# Nanobody replacements at a loop-and-helix site on a lipopolysaccharide core biosynthesis protein

A leucine, set just after a glycine in a loop, marks this site on the target, a lipopolysaccharide core biosynthesis protein from Enterobacteriaceae. Every structure and binding outcome described here is computed rather than measured.

Target sequence: MTRQYVVIQPTARQLFKCWDNDKFSRVIDAVQRRGYQVVLTSGPATDEIACVDDIARGCETIPVTGLAGKTRFPELGALIDHADLFIGVDSAPGHIAAAVKTPVICLFGATDHVFWRPWTDDMIQFWAGNYEPMPERHELDRNKKYLSVIPAEDVIAATEKMLPHEARPIDLDSLV

Starting nanobody (VHH): EVQLVESGGGLVQAGGSLRLSCVASGITGDLLFMAWYRQPPGNERDWVATIIGEVTLYADSVKGRFTVSRDNAKNTLYLQMNSLEPEDTATYYCWDDIRKIWGQGTLVTVSS

Folding the sequences together gives this model.
């Protein structure tokens, strides 16, 4: 039985590229209620792993978190290649998803969302600048989460478009 | 009820090999997101290896010496451990990251 899953890498090295943890938790719950398994990945920094843990604690159903901080690019590429969807921020994993032709939802803030756009037609990009003006580069507050203006509801709707079918039920013998 | 039971541990000389097994019962699906962890005496549980479908990942300390594999027909996860060193001494646990269950552990002792 083939298990369908979605990879989410919610972290980047720079805080201003990140989305709110509670909004990621809402997206995860929406995707998992449709029968897809969510798998969280991150870079190896302690604060990135802590971010994954915080997102997971906010979920109704705990996603797979054991890969946080453990994936190098080749293994991450193989994982994403077999996923039904990749969701991420402005960082390298979105470009990996484009390269292996996995559908992408990407969230951009105060960076150049046109220049750093993943190279794929199978993508939905959310740019914070469509919701409110972004600062000039020299005005950038590196401690601000510019992506917070992107509502979780919009990203959830994108997952419905990019995952148009319910997943087959996962292992029913593990019901709680 | 889903349960994981490890076996294959024991005493082995440095440089030797062991193959651990983790048999899953009460499962009707694949063992998709599985891992091995180990707990050295007096220490925290450390990640060893993960298998997800055909993708395998290893801790740096075991790369090239350990191989994780799966036999879905037998609902069994394996850890082949070669070139064992005294610092590999630990209780080894399997972990199902979807179902959030641990096995009971199997002790590996590597003598110098």
């Amino acid at each position: 039985m083939t298990r369908q899953y979605v990879v989410i890498q919610p972290t980047a090295r720079q805080l201003f590229k990140c989305w709110d943890n509670d909004k990621f938790s809402r997206v995860i719950d929406a995707v998992q209620r449709r029968g897809y398994q969510v798998v969280l990945t991150s870079g190896p920094a302690t604060d990135e792993i802590a971010c994954v843990d915080d997102i997971a604690r906010g979920c109704e159903t705990i996603p797979v978190t054991g890969l946080a901080g453990k994936t190098r690019f080749p293994e991450l590429g193989a994982l994403i290649d077999h996923a039904d969807l990749f969701i991420g921020v402005d960082s390298a994993p979105g470009h990996i998803a484009a390269a292996v032709k996995t559908p992408v939802i990407c969230l951009f803030g105060a960076t150049d969302h046109v220049f750093w756009r993943p190279w794929t037609d199978d993508m939905i990009q959310f740019w914070a600048g469509n919701y409110e003006p972004m600062p000039e580069r020299h005005e950038l507050d590196r401690n601000k989460k510019y992506l917070s203006v992107i509502p979780a509801e919009d990203v959830i709707a994108a997952t419905e478009k990019m995952l148009p079918h319910e997943a087959r039920p996962i292992d029913l013998d593990s019901l709680v | 009820e889903v349960q994981l039971v490890e076996s294959g541990g024991g005493l082995v000389q440095a440089g030797g090999s062991l193959r651990l097994s983790c048999v899953a019962s009460g499962i009707t699906g694949d063992l998709l997101f599985m891992a091995w962890y180990r707990q050295p005496p007096g220490n925290e549980r450390d990640w060893v290896a993960t298998i997800i479908g055909e993708v395998t990942l290893y801790a740096d300390s075991v790369k090239g010496r350990f191989t994780v594999s799966r036999d879905n027909a037998k609902n069994t996860l394996y850890l082949q451990m070669n070139s064992l060193e005294p610092e590999d001494t630990a209780t080894y646990y399997c972990w199902d990251d979807i179902r959030k269950i641990w096995g009971q552990g199997t002790l590996v002792t590597v003598s110098s």

Numbering is sequential along each chain and follows no antibody scheme. Each step modifies the reference, the best binder so far.

## 1. D30R + E54P + I98V

In the starting binder, D30 (CDR1) grazes target R3, E54 (CDR2) has no lasting partner, and I98 (CDR3) rests on target Q37. With these replacements in place, the binder is predicted to outperform the start and becomes the reference.

R30 meets target I170, P54 meets target A78 and H82, and V98 retains Q37. The pose shifts, separating binder I52 and L57 from target L79 and T71, respectively. Removing an acid near target D171 may help, but no replacement is isolated.

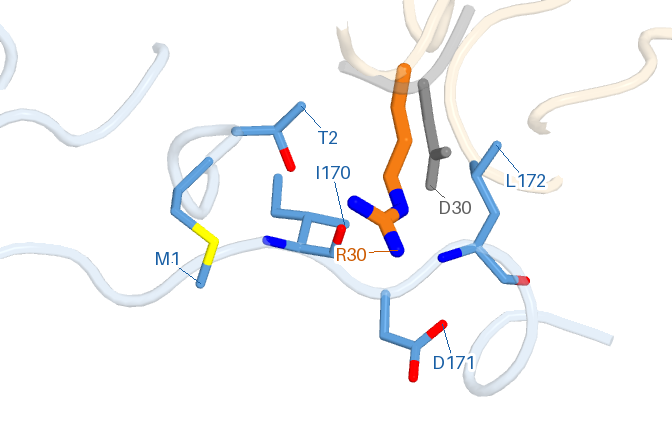
D30R, with the old side chain gray, the new one orange, and target residues including I170 and D171 blue. Each close-up shows one of several predicted models, with close polar atoms joined by dashes; the text goes by what most predictions agree on, which may be fewer bonds.

## 2. R30E + L32V + I52H + K100M

Binder R30 and L32 (CDR1) touch target I170, and I52 (CDR2) touches target L67. K100 (CDR3) lies against target I62 and hydrogen-bonds to the P63 backbone. This variant, set against the reference, is a far weaker predicted binder and is discarded.

E30 only skims target R3 and I170, V32 contacts both, and H52 meets target G66 and L67. M100 loses the P63 bond, and binder D97 loses one to the target T65 backbone. Lost bonds, the restored acid or polarity beside L67 could each contribute.

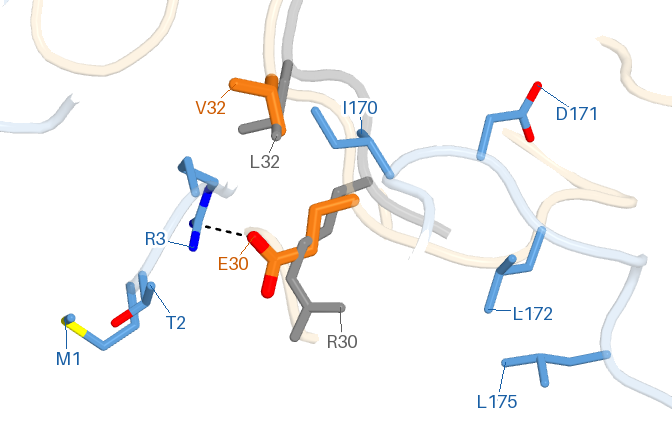
R30E + L32V near target R3, I170 and D171.

## 3. F33A

Binder F33 (CDR1) covers target Y5, Q37, V39 and V64. Following F33A, the modelled complex is more stable, and the replacement is kept.

A33 retains only V64. The binder resettles, bringing L32 onto target Q37 and I52 onto target L79, although binder K63 approaches the like-charged target R72. The ring may have obstructed a better overall fit.

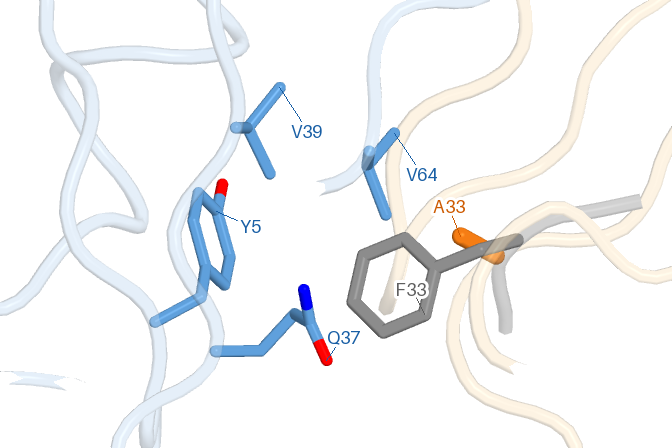
F33A beside target Y5, Q37, V39 and V64.

## 4. L32F

The next replacement is L32F, at a CDR1 leucine touching target Q37. Predicted binding holds, and the reference is unchanged.

F32 spreads across target R3, Y5, Q37 and V39, while binder R30 reaches target D173. The contacts do not explain why this wider coverage brings no gain.

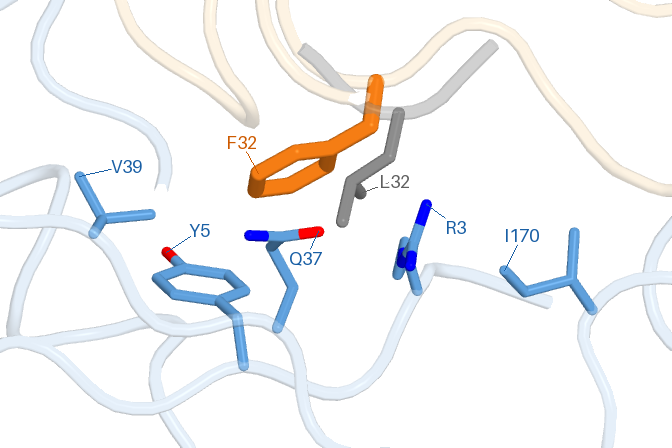
L32F beside target R3, Y5, Q37 and V39.

## 5. D97L

Binder D97 (CDR3) sits against target V64 and hydrogen-bonds to the G66 backbone. Computed binding strength for D97L seems far lower than for the reference, so aspartate stays.

The variant cannot be placed reliably on the target. A leucine side chain forms no hydrogen bonds, so the replacement probably removes an anchor.

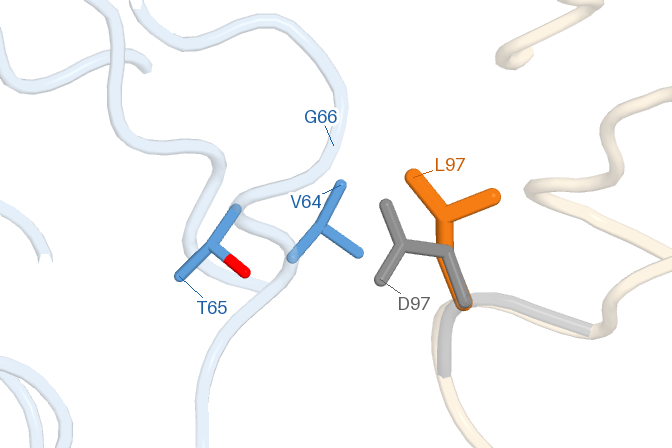
D97L laid onto the earlier design's pose, beside target V64, T65 and G66.

## 6. L32V + L57Q + D97E + K100R

Binder L32 touches target Q37, L57 (CDR2) touches target L67 and E75, and D97 and K100 hold the target loop's backbone. With these replacements, the binder is expected to underperform the reference and is dropped.

V32 adds target Y5. Q57 hydrogen-bonds to target E75 and the K70 backbone, and E97 to the T65 and G66 backbone, but R100 loses the P63 bond. The pose shifts, parting binder W47, T50 and I52 from target K70, L67 and L79, respectively. These losses may outweigh the new bonds.

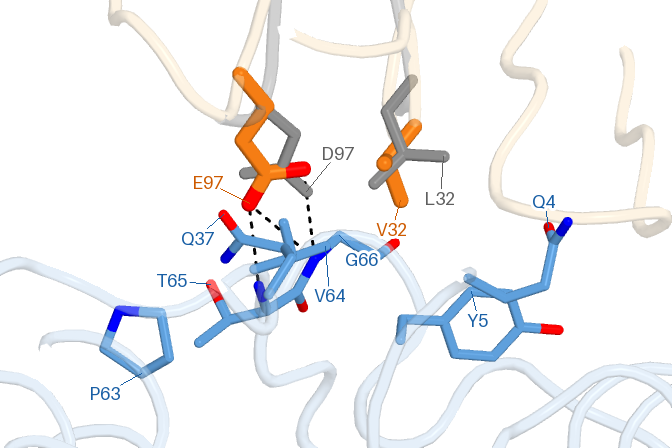
D97E + L32V with target Y5, Q37, T65 and G66.

## 7. L32F + T50M + I52L + L57I

Binder L32 meets target Q37, while T50, I52 and L57 in CDR2 surround target L67. Set against the reference, the variant is a roughly equivalent binder in the prediction and is not adopted.

In a shifted pose, F32 covers target Y5, Q37 and V39. M50, L52 and I57 all retain L67, with L52 trading target L79 for V39. This patch appears to tolerate varied nonpolar shapes.

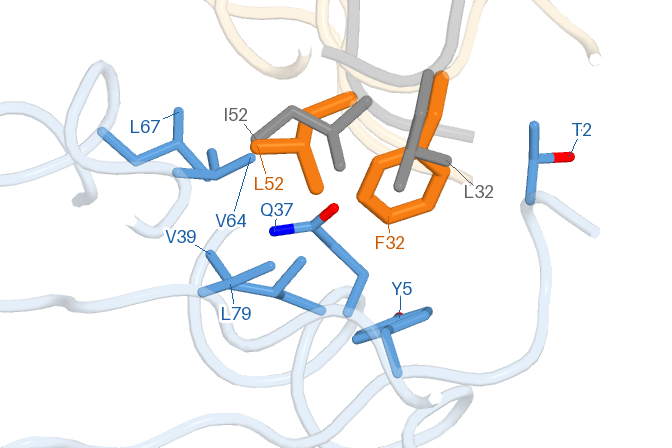
L32F + I52L with target Y5, V39, L67 and L79.

## 8. T28I + P54I + L57G

Binder T28 (CDR1) has no steady partner, P54 touches target H82, and L57 touches target L67 and E75. After these replacements, the computed complex is less stable, and the reference stands.

I28 remains free and I54 keeps H82, whereas G57 scarcely reaches L67. Losing the side chain over that leucine is a plausible cause, though not tested alone.

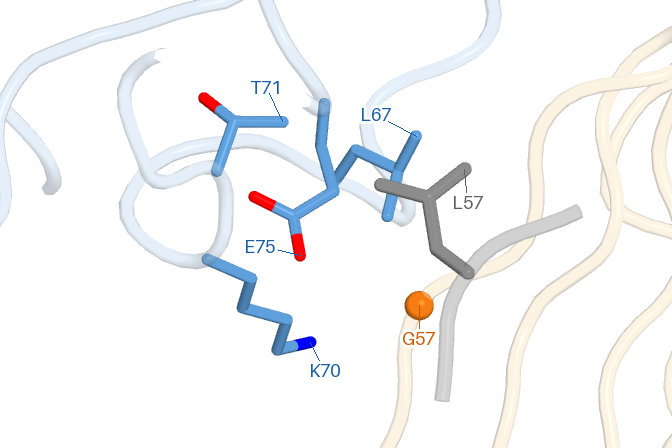
L57G beside target L67, K70, T71 and E75.

## 9. I52V

This step shortens binder I52, which contacts target L67 and L79. Predicted binding is about the same, and the reference keeps isoleucine.

V52 touches target V39 and L67. As the pose shifts, binder P54, V55 and L57 gain contacts, while T50 leaves L67 and binder D60 loses a salt bridge to target R72. Gains and losses may cancel.

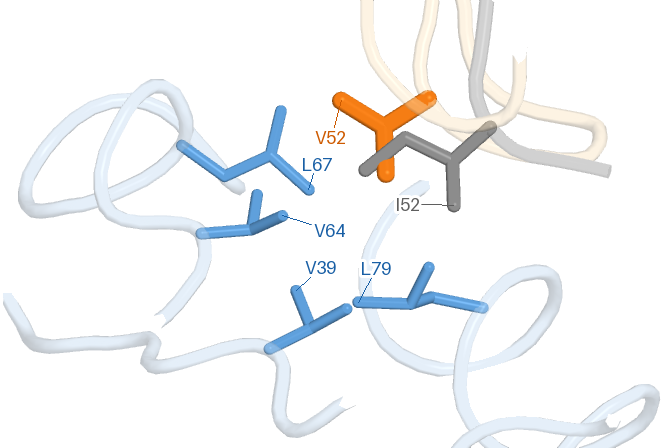
I52V beside target V39, L67 and L79.

## 10. T28L + P54F + V55I + D97Y

Binder T28 is free, P54 touches target H82, V55 (CDR2) touches target A78 and H82, and D97 bonds to target G66. Modelled binding strength seems far below that of the reference, and the variant is discarded.

No dependable pose emerges. The resemblance to D97L points toward loss of the aspartate, although added bulk against the target helix may also matter.

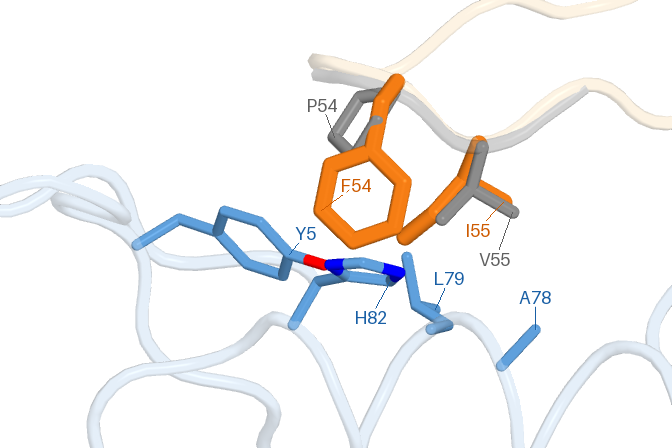
V55I + P54F laid onto the earlier design's pose, near target A78, L79 and H82.

## 11. G29T + L32F + I52V + L57F

Binder G29 (CDR1) brushes target I170, L32 touches target Q37, and I52 and L57 share target L67. With these replacements in place, the binder is predicted to outperform the reference, and all are carried forward.

T29 rests on I170, F32 covers target R3, Y5 and Q37, and binder V98 leaves Q37. V52 keeps target L67 and L79, and F57 spans target L67, T71, E75 and L79. Since L32F and I52V are each neutral alone, the gain may come from F57 bridging loop and helix, from T29, or from the combination.

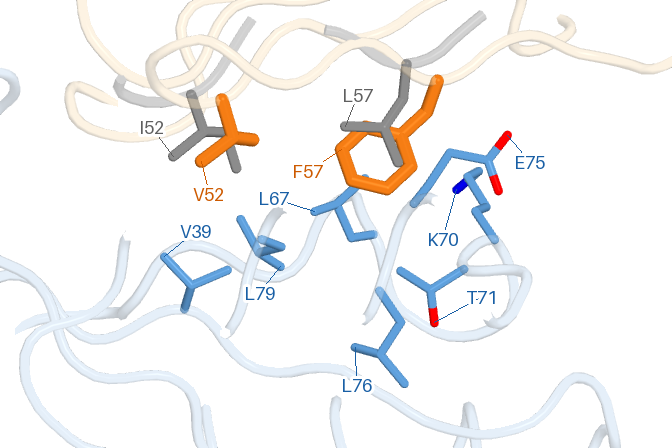
L57F + I52V with target L67, T71, E75 and L79.

## 12. T28L + F32L + F57W

Binder T28 is free, F32 covers target R3, Y5 and Q37, and F57 bridges the target's loop and helix. Compared with the new reference, the variant is a weaker predicted binder and is set aside.

L28 finds no partner, and L32 loses R3. W57 keeps the partners of F57, but the pose shifts and binder T50 leaves target L67. The larger ring or the reduced coverage at position 32 could be responsible.

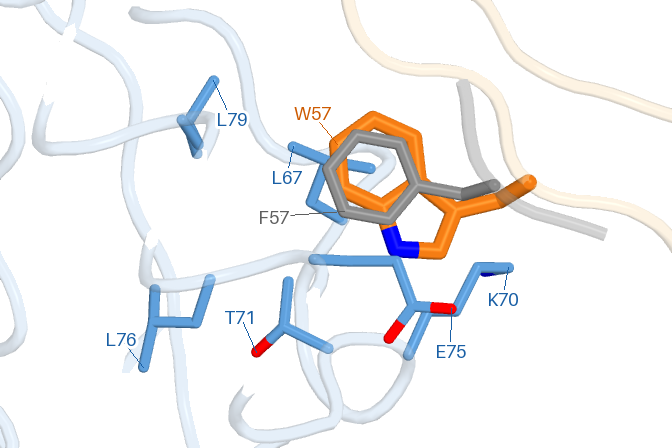
F57W beside target L67, T71, E75 and L79.

## 13. D97L

In the current reference, binder D97 touches target V64 and hydrogen-bonds to the T65 and G66 backbone. Following D97L, the predicted complex is far less stable, so aspartate again stays.

L97 retains V64 without the bonds, and the shifted binder withdraws T50, V52 and F57 from target L67. The aspartate thus appears to position CDR2 as well as its own loop.

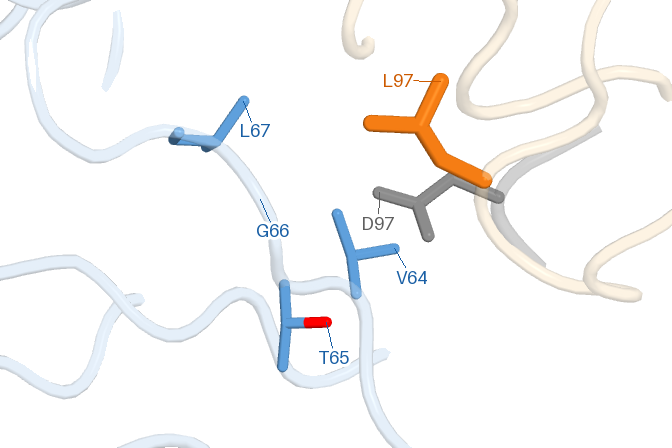
D97L beside target V64, T65, G66 and L67.

## 14. P54S + F57I + D97N

These replacements affect binder P54 on target H82, F57 across the target's loop and helix, and D97 on the loop backbone. Computed binding worsens sharply, and the reference is retained.

S54 hardly reaches H82, and I57 exchanges target T71 and L79 for K70. N97 touches target V64 but makes no backbone bonds despite its similar size. This suggests a need for the carboxylate, although the other replacements may share the cost.

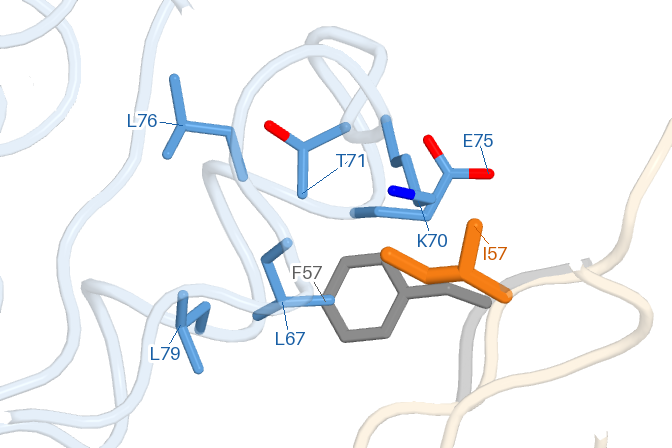
F57I beside target L67, K70, E75 and L79.

## 15. T28V + R30T + P54A

Binder T28 is free, R30 lies against target L175, and P54 against target H82. Predicted binding strength seems about level with the reference, which stays in place.

V28 and A54 have no stable partners, and T30 merely grazes target M1. The lost contacts are probably peripheral.

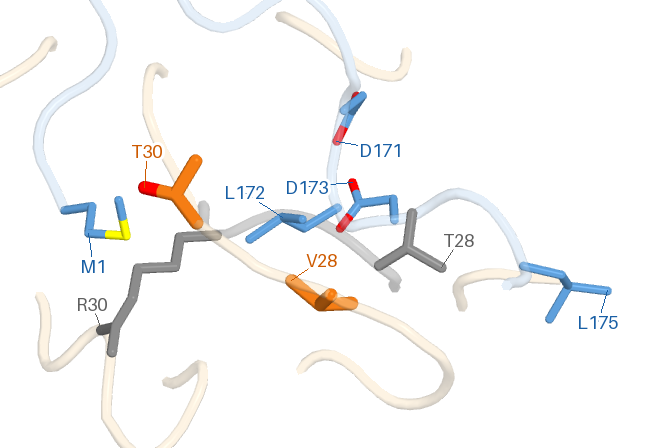
R30T + T28V near target M1, D171 and L175.

## The resulting design and what the target favors

The best design comes from step 11 and is predicted to bind far better than the start, with a confidently modelled interface. It carries G29T + D30R + L32F + F33A + I52V + E54P + L57F + I98V.

Final sequence: EVQLVESGGGLVQAGGSLRLSCVASGITTRLFAMAWYRQPPGNERDWVATIVGPVTFYADSVKGRFTVSRDNAKNTLYLQMNSLEPEDTATYYCWDDVRKIWGQGTLVTVSS

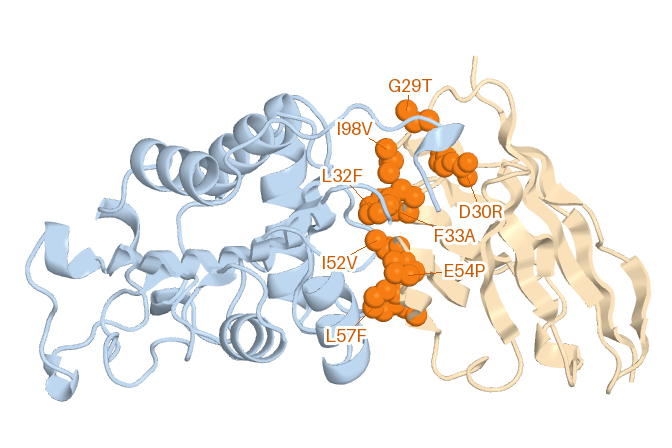
The final complex, with the target pale blue, the binder pale orange, and side chains that differ from the start as orange spheres.

The predictions most clearly favor aspartate at binder position 97, where it can accept hydrogen bonds from the backbone of target T65 and G66. They also prefer a small alanine to phenylalanine at position 33. Binder K100 adds a bond to the target P63 backbone, though its contribution is never isolated.

Around target L67 and L79, the favored binder surface is largely nonpolar, with T50, a medium aliphatic residue at 52, and phenylalanine at 57 in the best combination. Binder F32 covers target Y5 and Q37 but offers no predicted gain alone. Positions 28, 30 and 54 appear more permissive.

Above all, the predictions argue against losing the carboxylate at binder position 97. On the weaker evidence of combined replacements, they also disfavor an acid at 30, histidine at 52, replacement of K100, and glycine, glutamine or tryptophan at 57.